Substitutions in an antibody Fv directed at a Kazal-like domain-containing protein

Target sequence: MKVTQSFLIAAIVAFIFTNMSKGININEETEQPACDKYILPGCARNYAPVCGTDGNTYSNECLMCLEIKQRKVNIRITKHAECNR

Starting Fv: VH: QVQLQQSGPRLVRPSQTLSLTCAISGDSVSSSYTIWSWIRQSPSRGLEWLGRTIYDEKWLNDYAVSVKSRITVNPDTSRNQFTLQLNSVTPEDTALYYCARTEIDRETFYLDGIRYWGQGTLVTVSS VL: QSALTQPASVSGSPGQSITISCTGTSSDVGSLDDANWYQQHPDKAPKVLLYEVSKRASGVSSRFSGSKSGNTASLTISGLQAEDQADYHCSSYTSSYPWVFGGGTKLTVL

Folding the sequences together gives this model.
């Protein structure tokens, strides 16, 4: 019983250490949308796609900001392109 | 069935405040997804958007940079209307003024064209 | 000084087709994906013809069509009729709101 707790603690520490390294890179890959510049809920039709951390492609940043406001969620930009590009 | 009826003075002296009213029938000024705008037209400037109001949990206003320091657009839910106030007018503010209504598409959230216009009010600014 | 440039005038004969151009003059108007077209007869308010480049407003004849290429939107009127004699305005949103309008084009039907 004590030996199994020691292995579990060591595995948890190793898991935390490994994920801290990867987490730094993952967190630096996303960007907050500049939602303050838009007067929602209306958006222009410009096509300037962004990929959200929710896995959705938005035709432009304004539409992503609208989704954030309406669903009251935090969506960040993973890239300035369609998600499948 | 939505109609916009304008009223207000046609002559305003320089340095005074231009005030116009747009009365709405067939809709509410506080309707969701609806933008209420003021637009003016002159020979020298053509059509010029001045500002707008919209209700989205609160009243949100946006104004053209050229008039932002002098303009206020005020909704009035009790009278179902919205007003334009333009302070410190000069002869350059002489124009035909329109109120206007734009819908935001509820499914796409894109703006439709300006489908509803008031009849227009020619305002002359002179001594 | 408009962010959208239109020819000052265009003319045509009954039955002909004509095209009115609307060109973005700055990066702010970009690709004109929001191009709208309005018809205005003398002493009347503008009436929307087209929105989203090519979509006709309710009740607008199929003689009116729209397109864009790059930063230029075009309104085409086929089968010109006398009542088409009017001013025509293009508009768009910029990447930052609000609306911008072209200077307008006077169409004369001869």

The target is a Kazal-like domain-containing protein from Gnathostomata. The site spans its loop from Tyr38 to Tyr47 and the nearby helical residues Leu63, Leu66, Lys69 and Gln70. In the starting complex, heavy CDR-H1 and CDR-H2 cover target Ile39 and Pro41, CDR-H3 follows the loop and reaches the helix, and the light chain gathers around target Arg45.

All structures and binding outcomes here are in silico predictions from a model's assessment of the interface, not measurements. Numbering runs sequentially along each chain and follows no antibody scheme. Antibody residues are marked heavy or light, and unmarked numbered residues belong to the target. Each mutant is compared with its parent, the best design up to that point.

Heavy Leu60Tyr replaces a CDR-H2 leucine that rests on Ile39. Predicted binding is about the same. The tyrosine only grazes Ile39 and Lys69, while light Tyr93 gains contact with Cys43, so close packing at heavy position 60 appears dispensable.

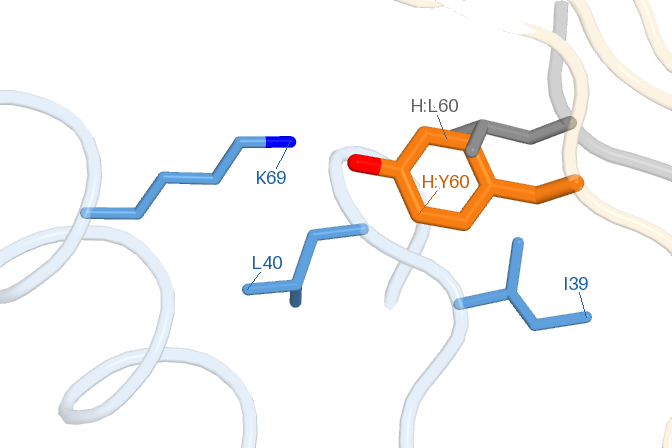
Heavy Leu60Tyr beside Ile39, Leu40 and Lys69, with the old side chain gray, the new one orange and target residues blue. These views use one predicted model apiece and draw its polar contacts as dashes; the description keeps to bonds found in a majority of the models.

In CDR-H1, heavy Tyr33Asp removes a ring that lies against Pro41. Affinity is expected to change little. The aspartate makes no lasting contact with the target, which suggests that this parent does not depend on the ring.

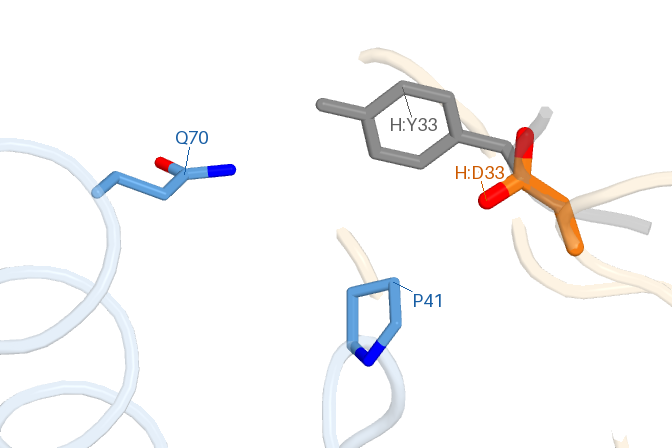
Heavy Tyr33Asp with target Pro41 and Gln70.

Heavy Asp112Ile alters a CDR-H3 residue in marginal contact with Arg45. The predicted effect is neutral. The isoleucine does not engage the target, and light Asp33 loses its hydrogen bond to the Tyr47 backbone at no apparent net cost.

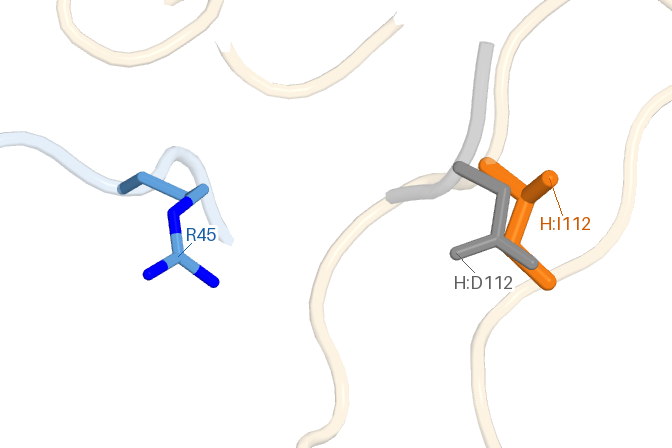
Heavy Asp112Ile with target Arg45.

Heavy Arg52Asn shortens another CDR-H2 side chain that leans on Ile39. By the model, this mutant is about as likely to bind as the parent. The asparagine has no stable target contact, and heavy Leu111 comes away from Gly42. Other heavy-chain residues around Ile39 may make the arginine redundant.

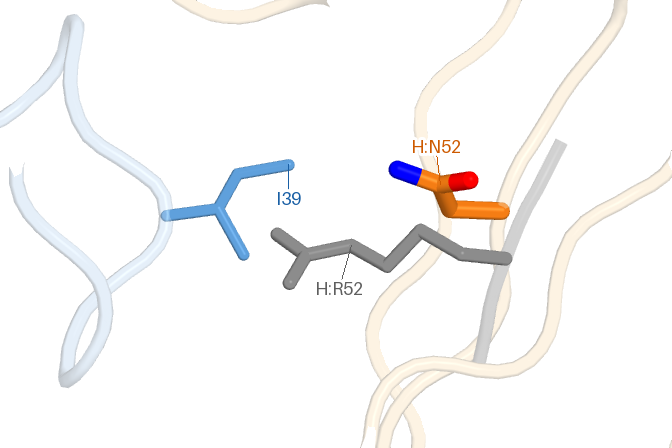
Heavy Arg52Asn with target Ile39.

Heavy Asp112Asn + light Asp34Glu changes two aspartates near Arg45. The heavy one only brushes it, whereas the light one packs against it, forms a salt bridge and hydrogen-bonds to its backbone. Together they leave predicted affinity essentially unchanged. Light Glu34 keeps the backbone bond and contacts Ala44 and Arg45 without the salt bridge, heavy Asn112 has no steady partner on the target, and light Asp33 loses its bond to Tyr47. The pair thus seems to tolerate losing this particular salt bridge.

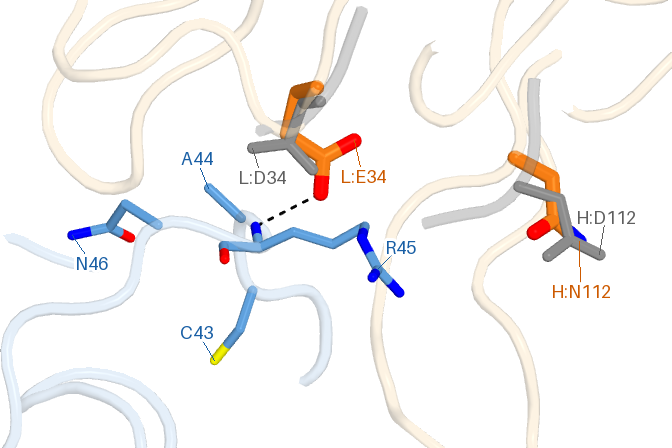
Heavy Asp112Asn + light Asp34Glu with target Cys43, Ala44, Arg45 and Asn46.

Heavy Tyr110Asp replaces a CDR-H3 ring that spans Cys43, Ala44, Arg45 and Leu63. No clear change in binding is predicted. The aspartate gives up that packing for a salt bridge with Arg45, and heavy Leu111 loses contact with Gly42. The new charge pair may offset the lost surface in this parent.

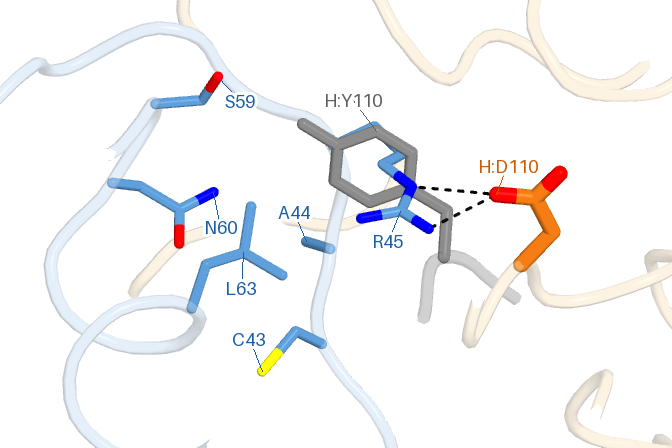
Heavy Tyr110Asp with target Cys43, Ala44, Arg45 and Leu63.

Heavy Tyr110Trp enlarges the same ring, which bridges the Cys43 to Arg45 stretch and Leu63. Expected affinity stays level with the parent's. Tryptophan touches the same residues, so there appears to be room for a larger aromatic group but little to gain from it.

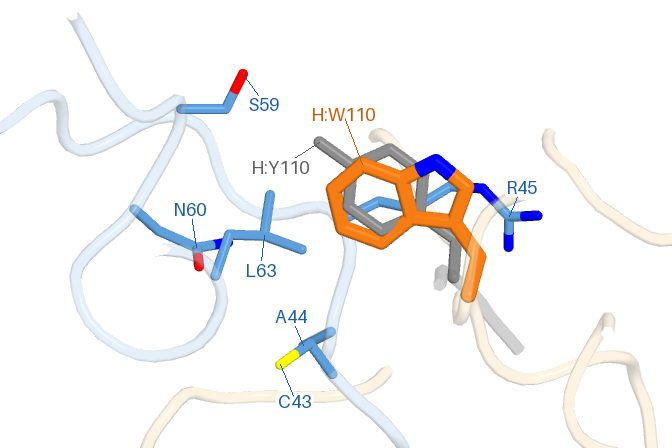
Heavy Tyr110Trp with target Cys43, Ala44, Arg45 and Leu63.

Heavy Ile104Arg puts a charge in place of a CDR-H3 side chain seated on Pro41 and Gly42. The substitution is predicted to impair binding. The mutant cannot be placed reliably on the target, so its contacts are unknown. A long, charged side chain plausibly suits this small nonpolar patch poorly.

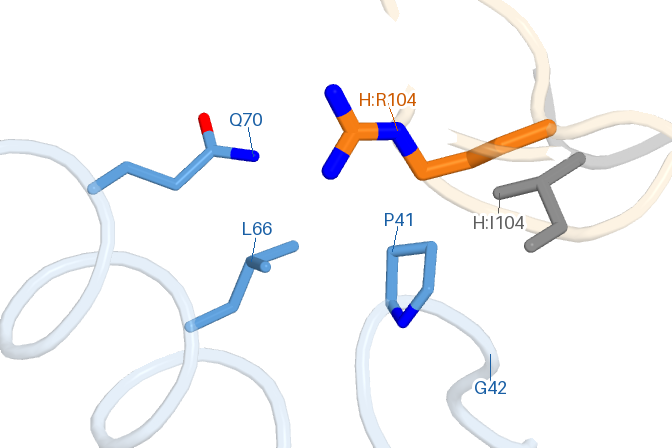
Heavy Ile104Arg with target Pro41, Gly42, Leu66 and Gln70.

Heavy Asp112Thr returns to the aspartate at the edge of Arg45. It is expected to enhance affinity, and this mutant becomes the parent. The threonine makes no persistent target contact, and light Asp33 again loses its bond to Tyr47, so the contacts do not explain the gain. Charge removal alone is an unlikely cause, since isoleucine and the asparagine-containing pair are neutral. A small, polar, branched residue may favor a useful CDR-H3 conformation.

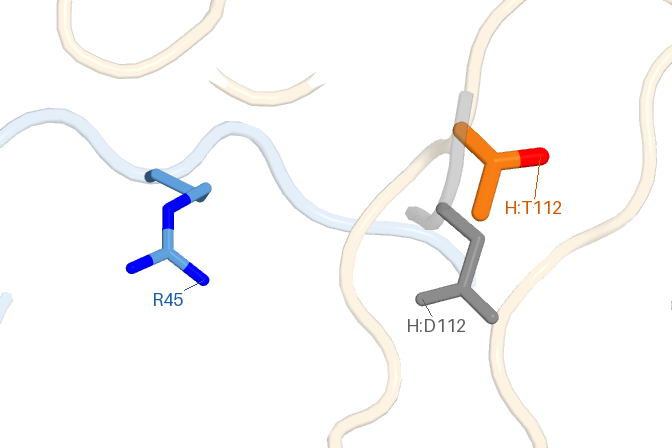
Heavy Asp112Thr with target Arg45.

Heavy Ile104Phe + heavy Leu111Ser replaces the isoleucine on Pro41 and Gly42 and a leucine that, in this parent, lies against Gly42 and Cys43 and shares a backbone hydrogen bond with Cys43. The predicted effect is negative. The phenylalanine retains the isoleucine's partners, but the serine disengages. Heavy Asp56 also loses its packing with Pro41 and heavy Tyr110 with Leu63, although light Ser95 gains Tyr38. A looser hold on the loop is a plausible cause, but neither substitution can be singled out.

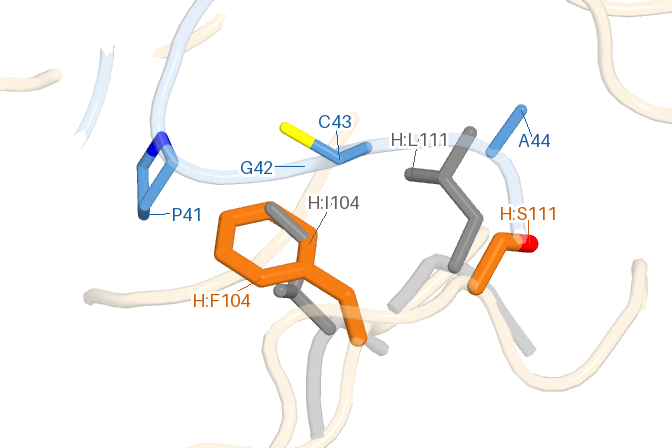
Heavy Ile104Phe + heavy Leu111Ser with target Pro41, Gly42, Cys43 and Ala44.

Heavy Tyr110Asp, now in the parent carrying heavy Thr112, again removes the ring from Cys43, Ala44, Arg45 and Leu63. Here it is expected to reduce affinity. The salt bridge with Arg45 forms and light Asp33 regains its bond to Tyr47, but heavy Leu111 loses its backbone bond to Cys43. The starting design lacks that bond, which may explain why the same substitution costs more in this background.

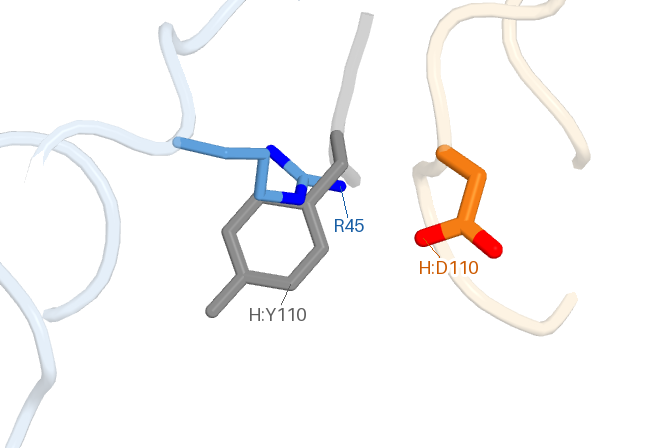
Heavy Tyr110Asp with target Arg45, the old binder superimposed on the new pose.

Heavy Leu111Val trims the side chain that meets Gly42 and Cys43, at a position whose backbone bonds to Cys43. Binding is predicted to improve greatly, and the substitution is carried forward. Valine keeps the Gly42 contact and the backbone bond but no longer packs against Cys43, while light Asp34 loses its hydrogen bond to the Arg45 backbone. No added contact accounts for the gain. Because β-branched residues favor an extended backbone, valine may hold CDR-H3 in a shape suited to pairing with the target loop.

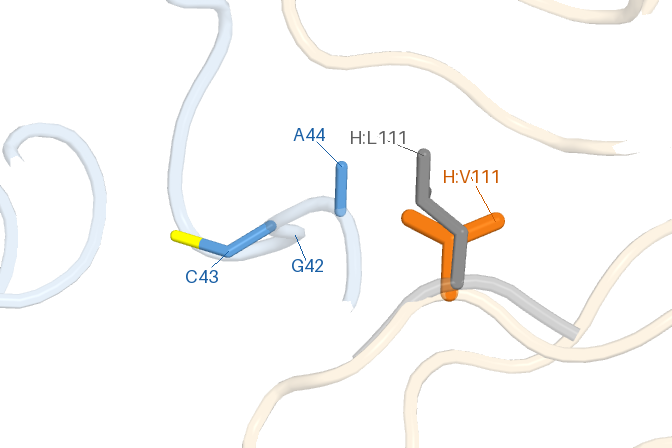
Heavy Leu111Val with target Gly42, Cys43 and Ala44.

Heavy Ile104Trp exchanges the isoleucine over Pro41 and Gly42 for an indole side chain. By the model, the mutant is far less likely to bind. Tryptophan reaches the same residues, but heavy Tyr33 loses contact with Pro41. Since removing that tyrosine is neutral in the starting design, the lost contact may be a sign of wider crowding more than the cause itself.

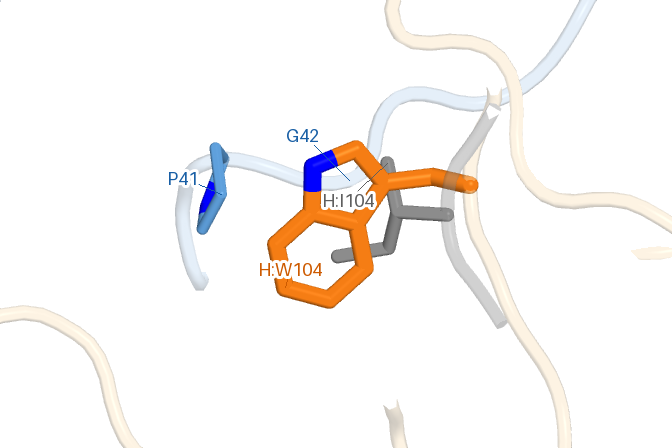
Heavy Ile104Trp with target Pro41 and Gly42.

Heavy Phe109Ile alters a CDR-H3 residue that sits against Leu66 and hydrogen-bonds to Cys43 through both backbones. The predicted effect is strongly negative. Isoleucine preserves these interactions, while heavy Tyr33 leaves Pro41 and light Ser95 meets Tyr38. These shifts hardly explain so large a loss, though a flat ring may fill the space beside the helix better than a branched chain.

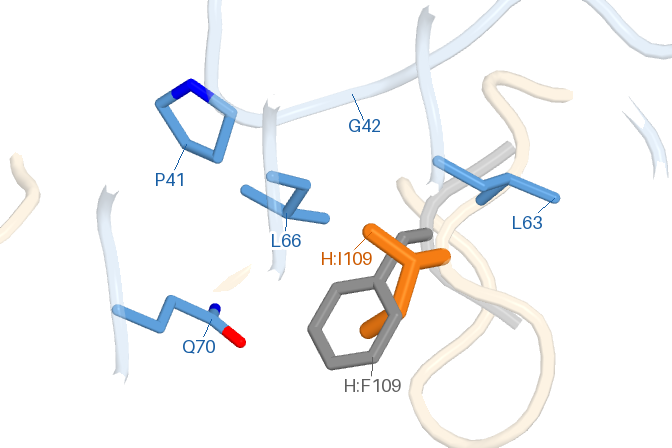
Heavy Phe109Ile with target Pro41, Gly42, Leu63, Leu66 and Gln70.

In CDR-L3, light Tyr93Phe + light Pro98Gly changes a tyrosine lying on Cys43 and Ala44 and a proline with no regular target contact. The pair is expected to enhance affinity, and both substitutions are kept. Phenylalanine retains the tyrosine's contacts, glycine stays off the target, and light Ser95 now packs against Tyr38. Losing the hydroxyl may ease burial of the ring, or glycine may let the loop settle, but their contributions cannot be separated.

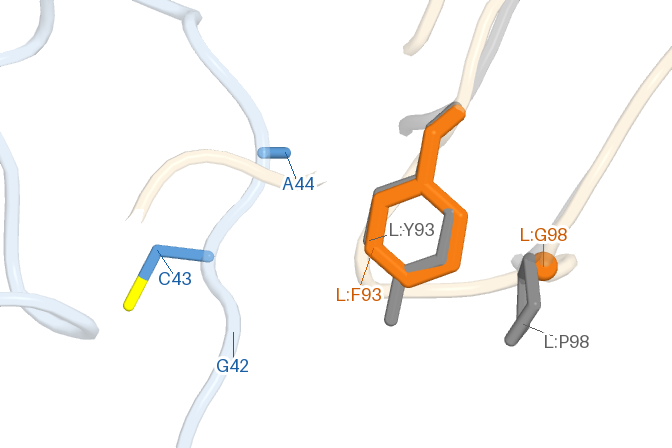
Light Tyr93Phe + light Pro98Gly with target Gly42, Cys43 and Ala44.

Heavy Tyr110Ala cuts the side chain covering Cys43, Ala44, Arg45 and Leu63 back to a methyl group. This is predicted to impair binding. Alanine reaches only Arg45, and light Glu52 loses its packing against that arginine. The likely cost is the buried surface between the target's loop and helix.

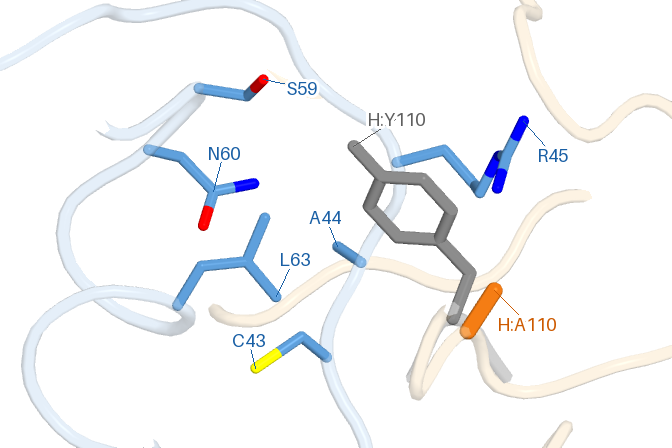
Heavy Tyr110Ala with target Cys43, Ala44, Arg45 and Leu63.

The best design overall carries heavy Leu111Val + heavy Asp112Thr + light Tyr93Phe + light Pro98Gly. It is predicted to bind far better than the starting Fv, and its interface is modelled with confidence.

Final Fv: VH: QVQLQQSGPRLVRPSQTLSLTCAISGDSVSSSYTIWSWIRQSPSRGLEWLGRTIYDEKWLNDYAVSVKSRITVNPDTSRNQFTLQLNSVTPEDTALYYCARTEIDRETFYVTGIRYWGQGTLVTVSS VL: QSALTQPASVSGSPGQSITISCTGTSSDVGSLDDANWYQQHPDKAPKVLLYEVSKRASGVSSRFSGSKSGNTASLTISGLQAEDQADYHCSSFTSSYGWVFGGGTKLTVL

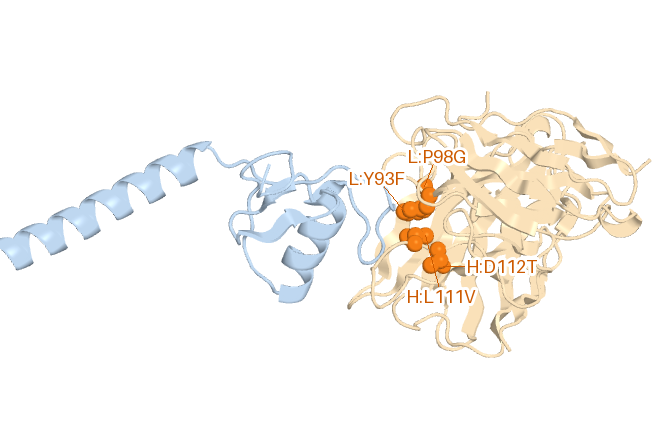
The whole final complex, with the target pale blue, the binder pale orange and side chains that differ from the start as orange spheres.

Against this target, the predictions favor a CDR-H3 that pairs with the Cys43 backbone through heavy positions 109 and 111 and surrounds that pairing with well-fitted nonpolar side chains. They prefer heavy Ile104 on Pro41 and Gly42, aromatic heavy Phe109 on Leu66, and compact heavy Val111 on Gly42. Heavy position 110 is best served by an aromatic ring reaching from the loop to Leu63. Heavy Thr112 seems to help indirectly, and light Phe93 and light Gly98 are favored as a pair. Acidic light-chain residues surround Arg45, with light Glu52 supplying the salt bridge, while heavy positions 33, 52 and 60 each tolerate the one substitution tried. The predictions argue against arginine or bulky rings at heavy position 104, isoleucine at heavy position 109 and, once heavy position 111 is bonded to Cys43, small or acidic residues at heavy position 110.